Side-chain changes in a nanobody against a Myxococcia PqqD family protein

The starting design was a 119-residue nanobody, modelled with its CDR3 lying along an exposed strand of the target, a PqqD family protein from Myxococcia. The structures and binding outcomes here were all computed, and none was measured.

Target sequence: MSGKQAKGGGKAKGGGKERRYRRHPDVAHRIIDGTAVIVVPATQSMHTLNEVGSFIWQSCEGKTEAEIVEAIVAEFEVDEATARADFAAFAADLIEKKMLVAQQE

Starting nanobody: QVQLVESGGGLVQPGGSLRLSCAASGSDLNIDEMGWYRQAPGEQRESVASMVRDRTDYYADSVKGRFTISRDNAKNTVALQMNSLKPEDTAVYYCHAVRLKKGIIDHYWGQGTQVTVSS

Backbone model:
């Protein structure tokens, strides 16, 4: 099986900072039986995530969108385009809720 | 971003009545469930009554026949009519709302309103 892992080398996204995702520092969370439960004191709210959301929450720290989408595709039965679209919507929602941040690093 | 504001609490004699109201405001007010919890001093917070959309989902056994929950989805409000009040109903009452979105269950809480039933 030649070349299946031969990506076009380490194609860095340039030599500078890249947009990376991190959990918001002001939330508290616990993982209960694989489910992420997140408390946001600033908005007096609590949120629980489904299976895919809990996976993302646990694995997203310090990663780019591409890395996160790759992880989703590797873990779940979903194509890359769907995973990318779903992650984009999910991340935007969590950023609005002050649960996630995206920062050039 | 849902904020809940309760009103209607107060001091009442046993056998009396109170009506609690809660208004939801903010963005994306397609709220799936609204209801009431209460917490007495030294006790865990417990569910009192709830509605899923237009249908009553739950009443605690201790309040059945005495409390009536109602909801106005156009105004994003929920009310709790409390009749035949007993000292055991003394608690802080919290409005609660649940919003279901793809992949997330959002829970929102009010700051609470005190109900005191005392002779």
């Amino acid at each position: 099986m030649s070349g299946k892992q031969a990506k076009g080398g380490g194609k860095a996204k340039g030599g500078g900072k890249e947009r990376r995702y991190r959990r918001h520092p002001d939330v508290a969370h616990r993982i209960i039986d694989g489910t992420a439960v997140i408390v946001v004191p600033a908005t007096q709210s609590m949120h629980t995530l489904n299976e895919v959301g809990s996976f993302i929450w646990q694995s997203c720290e310090g990663k780019t969108e591409a890395e996160i989408v790759e992880a989703i595709v590797a873990e779940f039965e979903v194509d890359e385009a769907t995973a990318r679209a779903d992650f984009a919507a999910f991340a935007a929602d969590l950023i609005e809720k002050k649960m996630l941040v995206a920062q050039q690093e | 971003q849902v904020q809940l504001v309760e009103s209607g609490g107060g001091l009442v004699q046993p056998g009396g009545s109170l009506r609690l109201s809660c208004a939801a405001s903010g963005s994306d007010l397609n709220i799936d469930e609204m209801g009431w919890y209460r917490q007495a001093p030294g006790e865990q917070r417990e569910s009192v009554a709830s509605m899923v959309r237009d249908r009553t989902d739950y009443y605690a056994d201790s309040v059945k026949g005495r409390f009536t929950i109602s909801r106005d989805n156009a105004k994003n409000t929920v009310a709790l009519q409390m009749n035949s009040l007993k000292p055991e109903d003394t608690a802080v009452y919290y409005c609660h709302a649940v919003r279901l979105k793809k992949g997330i269950i959002d829970h929102y809480w009010g700051q609470g309103t005190q109900v005191t039933v005392s002779s």

Numbering runs sequentially along each chain, with no antibody scheme. The binder's Gly103, Ile105 and His107 made backbone hydrogen bonds with the target's Asn50, Thr48 and Met46, respectively. Between them, Ile104 rested against the target's Leu49 and Phe90, and Asp106 met the target's His47. The binder's Lys101 and Asp106 also formed salt bridges with Asp93 and Lys97 on a target helix. Every change below is in the binder, and each variant was compared with the running best, initially this design.

1. Let's talk about Ile104→Tyr with Tyr108→Phe. The pair hurt predicted binding. Ile104 had touched the target's Leu49 and Phe90, and Tyr108 its Ser45 and His47, but the variant could not be placed reliably. A bulky ring at 104 or the missing hydroxyl at 108 could have been responsible.

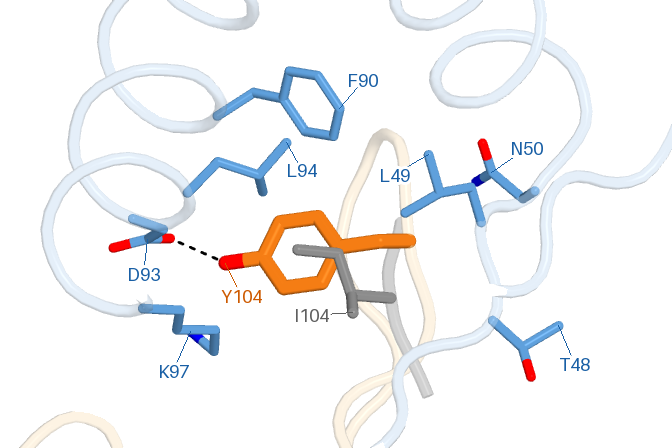
Ile104→Tyr near the target's Leu49, Phe90 and Leu94, with the old side chain gray, the new one orange and target residues blue. The close-ups each come from a single predicted structure, whose polar contacts are dashed; the text counts only contacts that most of the models share.

2. Variant Ile105→Leu, scored against the target, showed a loss in predicted affinity. Ile105 had bonded to the target's Thr48 through its backbone, and with leucine the binding position became uncertain. Leucine offers the same backbone groups, so that contact doesn't explain the loss.

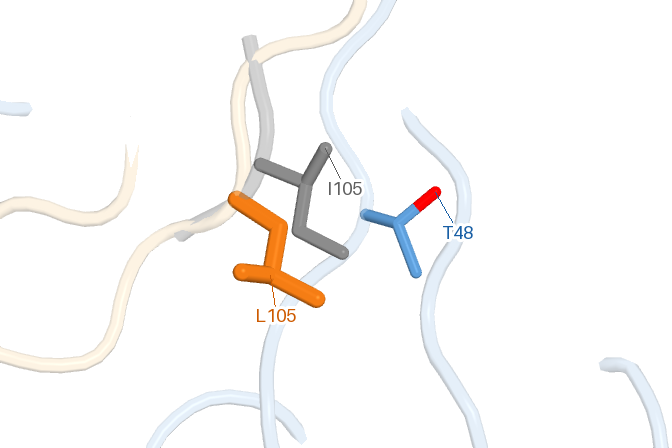
Ile105→Leu beside the target's Thr48.

3. All told, the Arg99→Glu plus Asp106→Tyr variant was predicted to bind more weakly. Glutamate removed a positive charge near the target's Lys97, which looks helpful on paper. However, tyrosine could not replace the salt bridge from Asp106 to that same lysine. No dependable complex emerged, and the two effects could not be separated.

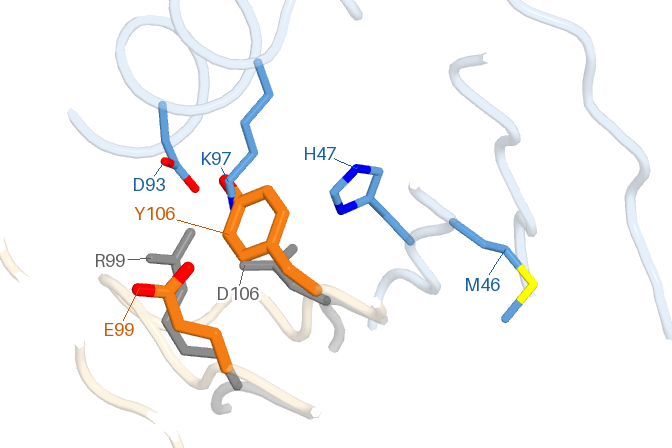
Asp106→Tyr and Arg99→Glu, overlaid on the earlier pose, near the target's His47, Asp93 and Lys97.

4. With Ile105→Ala and Asp106→Glu, the binder was expected to bind less strongly. The original residues had held the target's Thr48, His47 and Lys97, whereas the variant's placement was unclear. Glutamate keeps the charge but reaches farther, and alanine favors a strand less than isoleucine does, so either might have disturbed the fit.

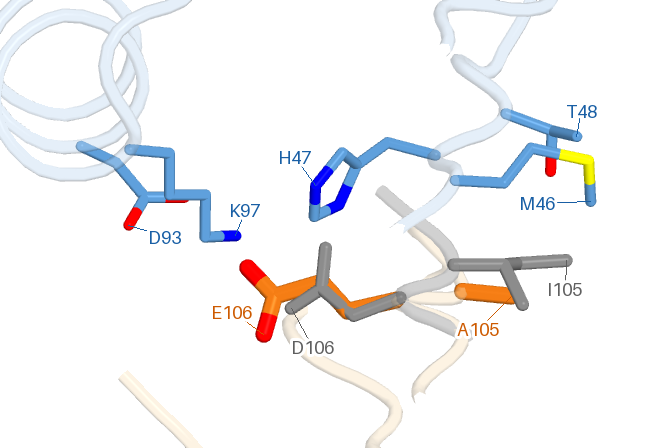
Ile105→Ala and Asp106→Glu, overlaid on the earlier pose, near the target's His47, Thr48 and Lys97.

5. Consider Ile104→Thr. It weakened predicted binding and left the model unsure where the nanobody sat. Threonine is smaller and more polar than isoleucine, so it probably made a poorer partner for the greasy surface of the target's Leu49 and Phe90.

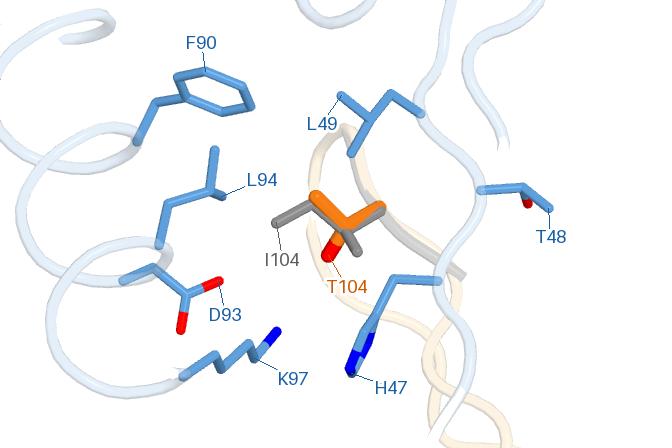
Ile104→Thr, overlaid on the earlier pose, near the target's Leu49, Phe90 and Leu94.

6. For Lys102→Thr with Ile105→Val, the calculation gave a loss in affinity. Lys102 had only grazed the target's Asp86, and Ile105 had paired with its Thr48. No convincing arrangement was found for the variant. Valine is a mild substitution, but it came with the loss of a positive charge near an aspartate, so neither change can be blamed alone.

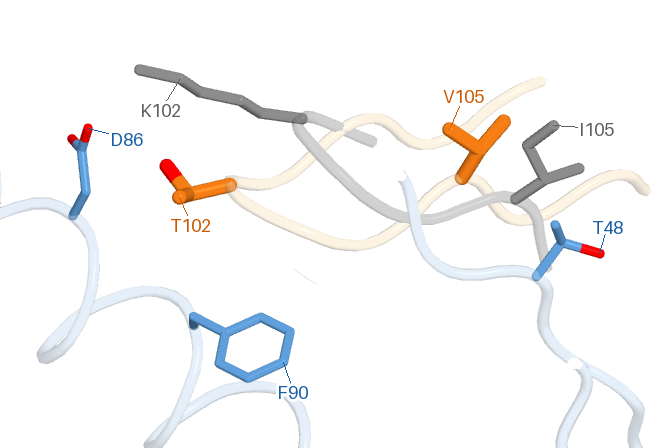
Ile105→Val and Lys102→Thr near the target's Thr48, Asp86 and Phe90.

7. Overall, the Ile105→Pro plus Tyr108→Ile variant bound more weakly in the prediction, with no trustworthy placement. Proline lacks an amide hydrogen and tends to break strands, which plausibly upset the pairing with the target's Thr48. Isoleucine at 108 also removed the ring that had lain against the target's Ser45 and His47.

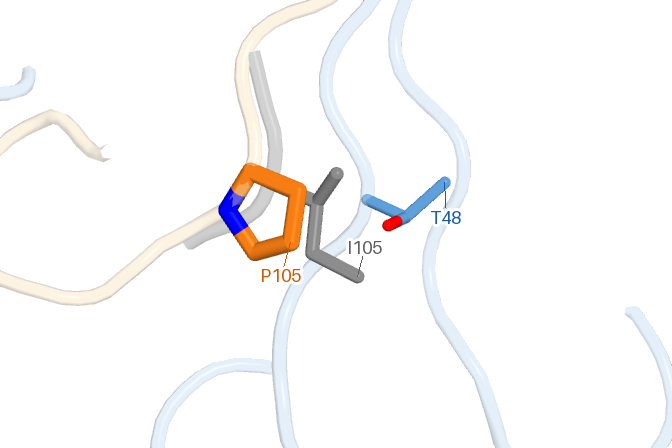
Ile105→Pro, overlaid on the earlier pose, beside the target's Thr48.

8. When the binder was changed by Ile105→His, it was predicted to bind less strongly. The backbone bond to the target's Thr48 could no longer be assessed because the docking was uncertain. The contacts give no reason, though this position was evidently sensitive to its side chain.

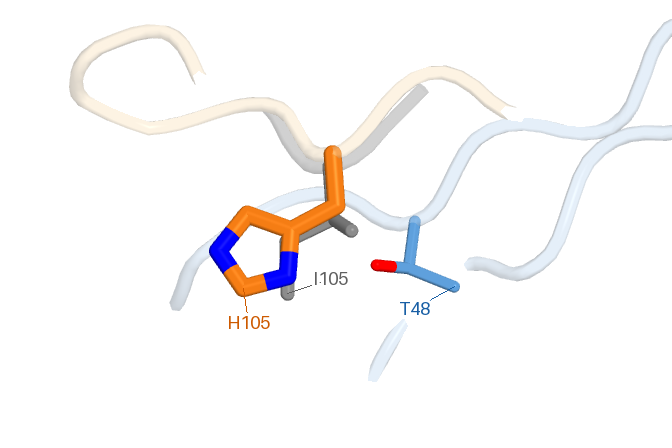
Ile105→His beside the target's Thr48.

9. Take Asp106→Thr with His107→Ser. Together they hurt predicted binding, and the complex was poorly defined. Threonine had no charge to offer the target's Lys97, while serine had much less surface than histidine to lay against its Met46. Either loss could have mattered.

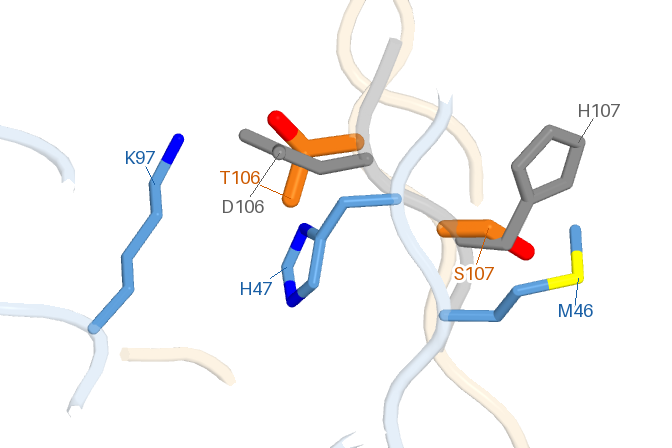
Asp106→Thr and His107→Ser, overlaid on the earlier pose, near the target's Met46, His47 and Lys97.

10. Variant Gly103→Ala plus Asp106→Tyr came out with lower computed affinity. Gly103 had made a backbone bond to the target's Asn50, and Asp106 had engaged its His47 and Lys97, but the new geometry was unreliable. Tyrosine at 106 had also failed in variant 3, making it a suspect, although it was never tried alone. The starting design remained the running best.

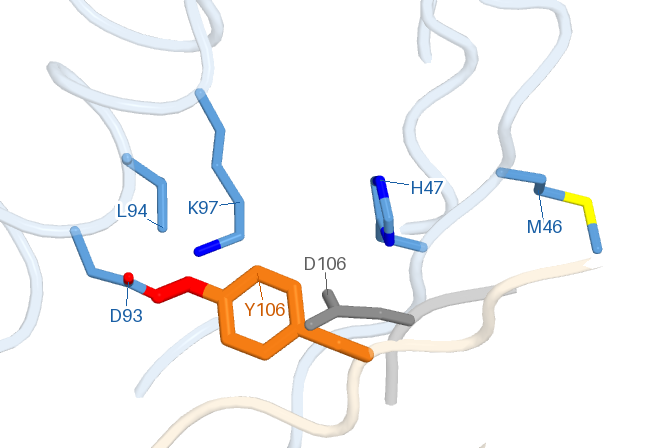
Asp106→Tyr near the target's His47, Asp93 and Lys97.

11. All told, the Glu33→Lys plus Gly103→Tyr variant was predicted to bind far more strongly. Tyr103 kept the backbone bond to the target's Asn50 and added a ring that nestled among its Asn50, Val52, Gly53, Ile56, Asp86 and Phe90, with a hydrogen bond to Asp86. The binder's Lys102 gained contacts with Asn50 and Asp86, while Ile104 traded Phe90 for His47. Filling a largely hydrophobic pocket that glycine had left empty is the likely explanation. Position 33, in CDR1, had no consistent target contact with either residue, though an indirect contribution cannot be excluded. Both changes were carried forward.

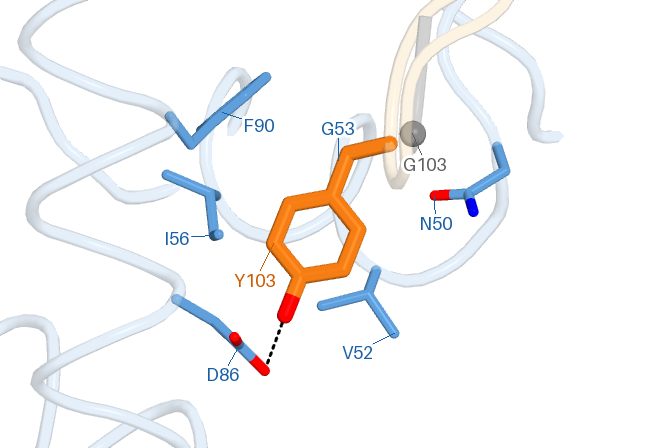
Gly103→Tyr among the target's Asn50, Val52, Gly53, Ile56, Asp86 and Phe90.

12. With Ile105→Thr added, the binder was expected to bind more strongly. The backbone bond to the target's Thr48 stayed, and the binder's Ile104 regained contact with the target's Phe90. Threonine is compact and, like isoleucine, branches at the beta carbon, so it may have held the strand shape while letting its neighbor settle. This became the running best.

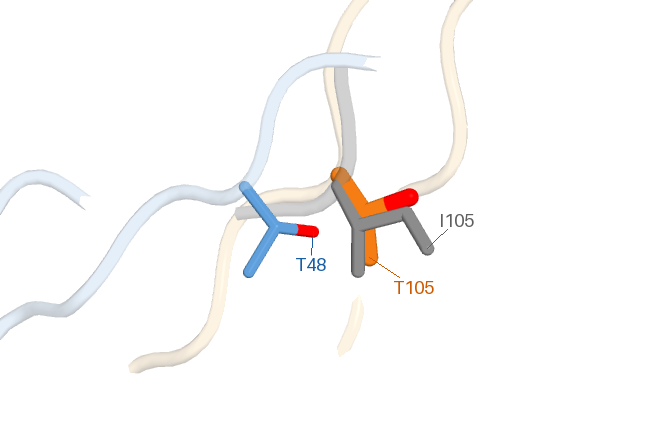
Ile105→Thr beside the target's Thr48.

13. Let's look at Thr105→Tyr. It hurt predicted binding badly. The backbone still paired with the target's Thr48, but the binder's Ile104 lost Phe90 again, and its Gln1 and Ser27 lost their contacts with the target's Glu96. The large ring gained no contact of its own and may have shifted how the nanobody sat. Thr105 stayed.

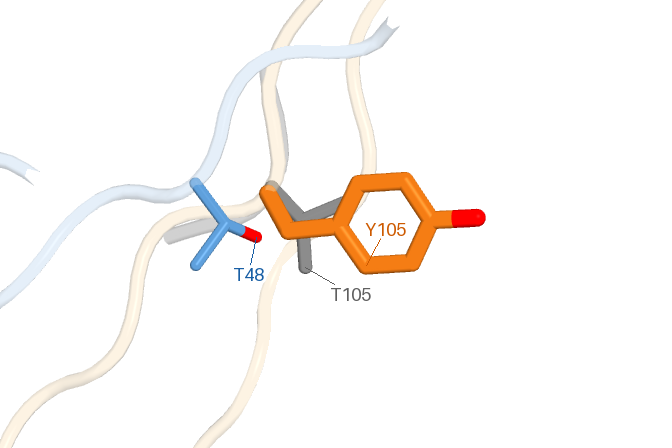
Thr105→Tyr beside the target's Thr48.

14. Variant Lys101→His plus Asp106→Thr showed a large loss in predicted affinity. Lys101 had formed a salt bridge with the target's Asp93, whereas histidine only brushed Asp93 and Lys97. Thr106 kept the hydrogen bond to the target's His47 and touched Lys97, but without a salt bridge. The binder's Trp109 also lost contact with the target's Met46. Some like-charge pairings disappeared, yet losing both bridges apparently outweighed that relief.

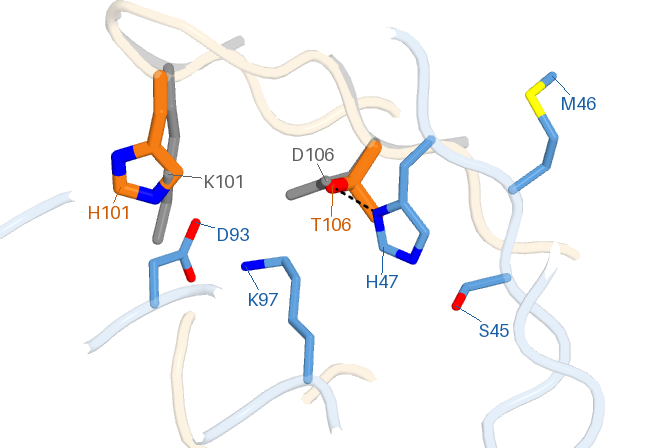
Asp106→Thr and Lys101→His near the target's His47, Asp93 and Lys97.

15. On balance, the Lys102→Gly plus Tyr103→Met variant was modelled as binding far more weakly. Methionine reached the same pocket residues as tyrosine. Gly102, however, gave up the salt bridge to the target's Asp86 and the hydrogen bond to its Asn50. The binder's Lys101 lost its bridge to Asp93 too, although Ile104 picked up the target's Asp93 and Leu94. Lost charge pairing and a floppier loop are plausible causes, but methionine may also have filled the pocket less well.

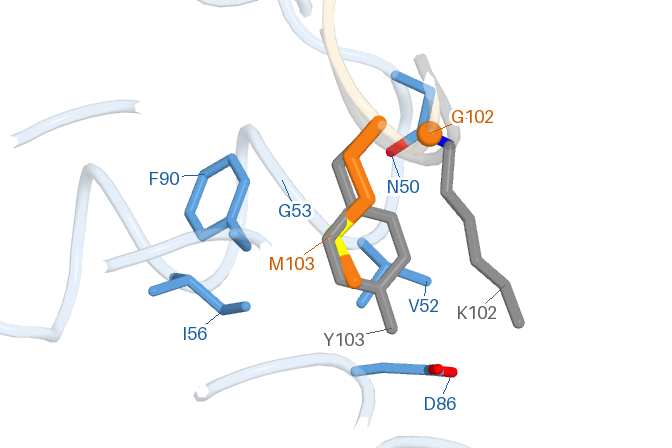
Tyr103→Met and Lys102→Gly near the target's Asn50, Val52, Ile56, Asp86 and Phe90.

16. When changed by Tyr103→Thr and His107→Phe, the binder was predicted to bind less strongly. Thr103 still met the target's Asn50 and Phe90 but no longer reached Val52, Gly53, Ile56 or Asp86. Phe107 kept both the backbone bond and the side-chain contact with the target's Met46. That points toward the emptied pocket as the cause, though neither change was tested alone.

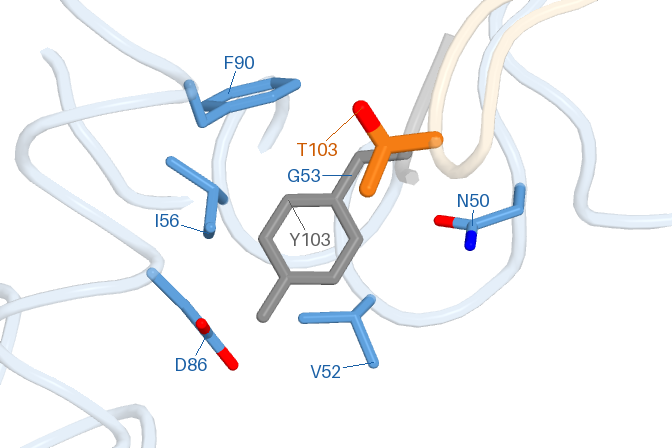
Tyr103→Thr among the target's Asn50, Val52, Gly53, Ile56, Asp86 and Phe90.

17. Let's talk about Arg55→Gly with Arg99→Ile. The pair helped predicted binding. Arg99 had sat near the target's Lys97, and isoleucine removed that like-charge pairing without making a lasting contact itself. Position 55, in CDR2, had no regular target contact before or after. The binder's Tyr108 gained contact with the target's His47, while the Tyr103 side chain lost touch with Asn50. Reduced repulsion may have helped, but it was not isolated, and removing Arg99 had not been enough in variant 3, where Asp106 was also lost. Both changes were kept.

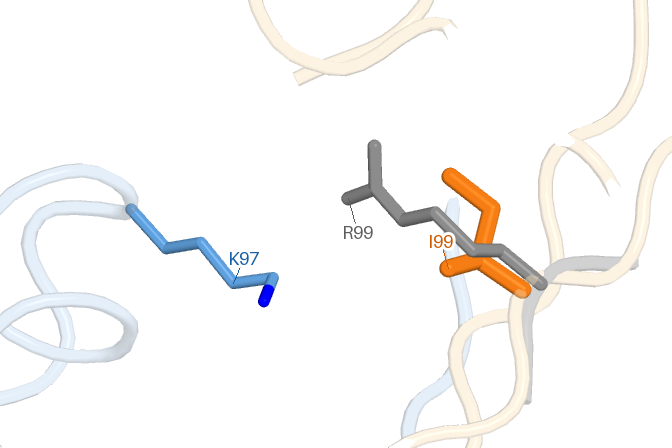
Arg99→Ile near the target's Lys97.

The overall best was variant 17, carrying Glu33→Lys, Arg55→Gly, Arg99→Ile, Gly103→Tyr and Ile105→Thr. It was predicted to bind far better than the starting design, with a confidently modelled interface.

Final nanobody: QVQLVESGGGLVQPGGSLRLSCAASGSDLNIDKMGWYRQAPGEQRESVASMVRDGTDYYADSVKGRFTISRDNAKNTVALQMNSLKPEDTAVYYCHAVILKKYITDHYWGQGTQVTVSS

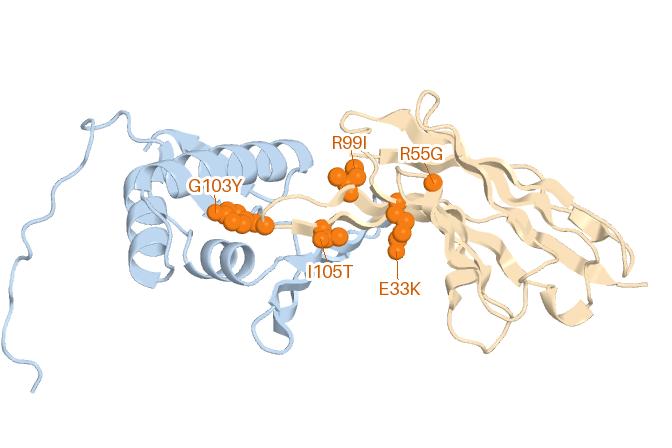
The final complex, with the target pale blue, the binder pale orange and side chains that differ from the start shown as orange spheres.

For this target, the predictions favor an extended CDR3 whose backbone pairs with the target's exposed strand and the adjoining Asn50, through binder positions 103, 105 and 107 and the framework's Trp109. They favor a large side chain at 103, with tyrosine the best tried, to fill the pocket lined by the target's Val52, Gly53, Ile56 and Phe90. Isoleucine suited 104, against the target's Leu49 and Phe90, and compact threonine suited 105. The rings of His107 and Tyr108 covered the target's Met46, Ser45 and His47.

Around that core, the predictions favor matched charges: the binder's Lys101 for the target's Asp93, Lys102 for Asp86, and Asp106 for Lys97 and His47. An uncharged residue at 99 may also help. They argue against a small side chain at 103, threonine at 104, leucine or rings at 105, and giving up the salt bridges, although the evidence on 103 and on the charges came from paired changes.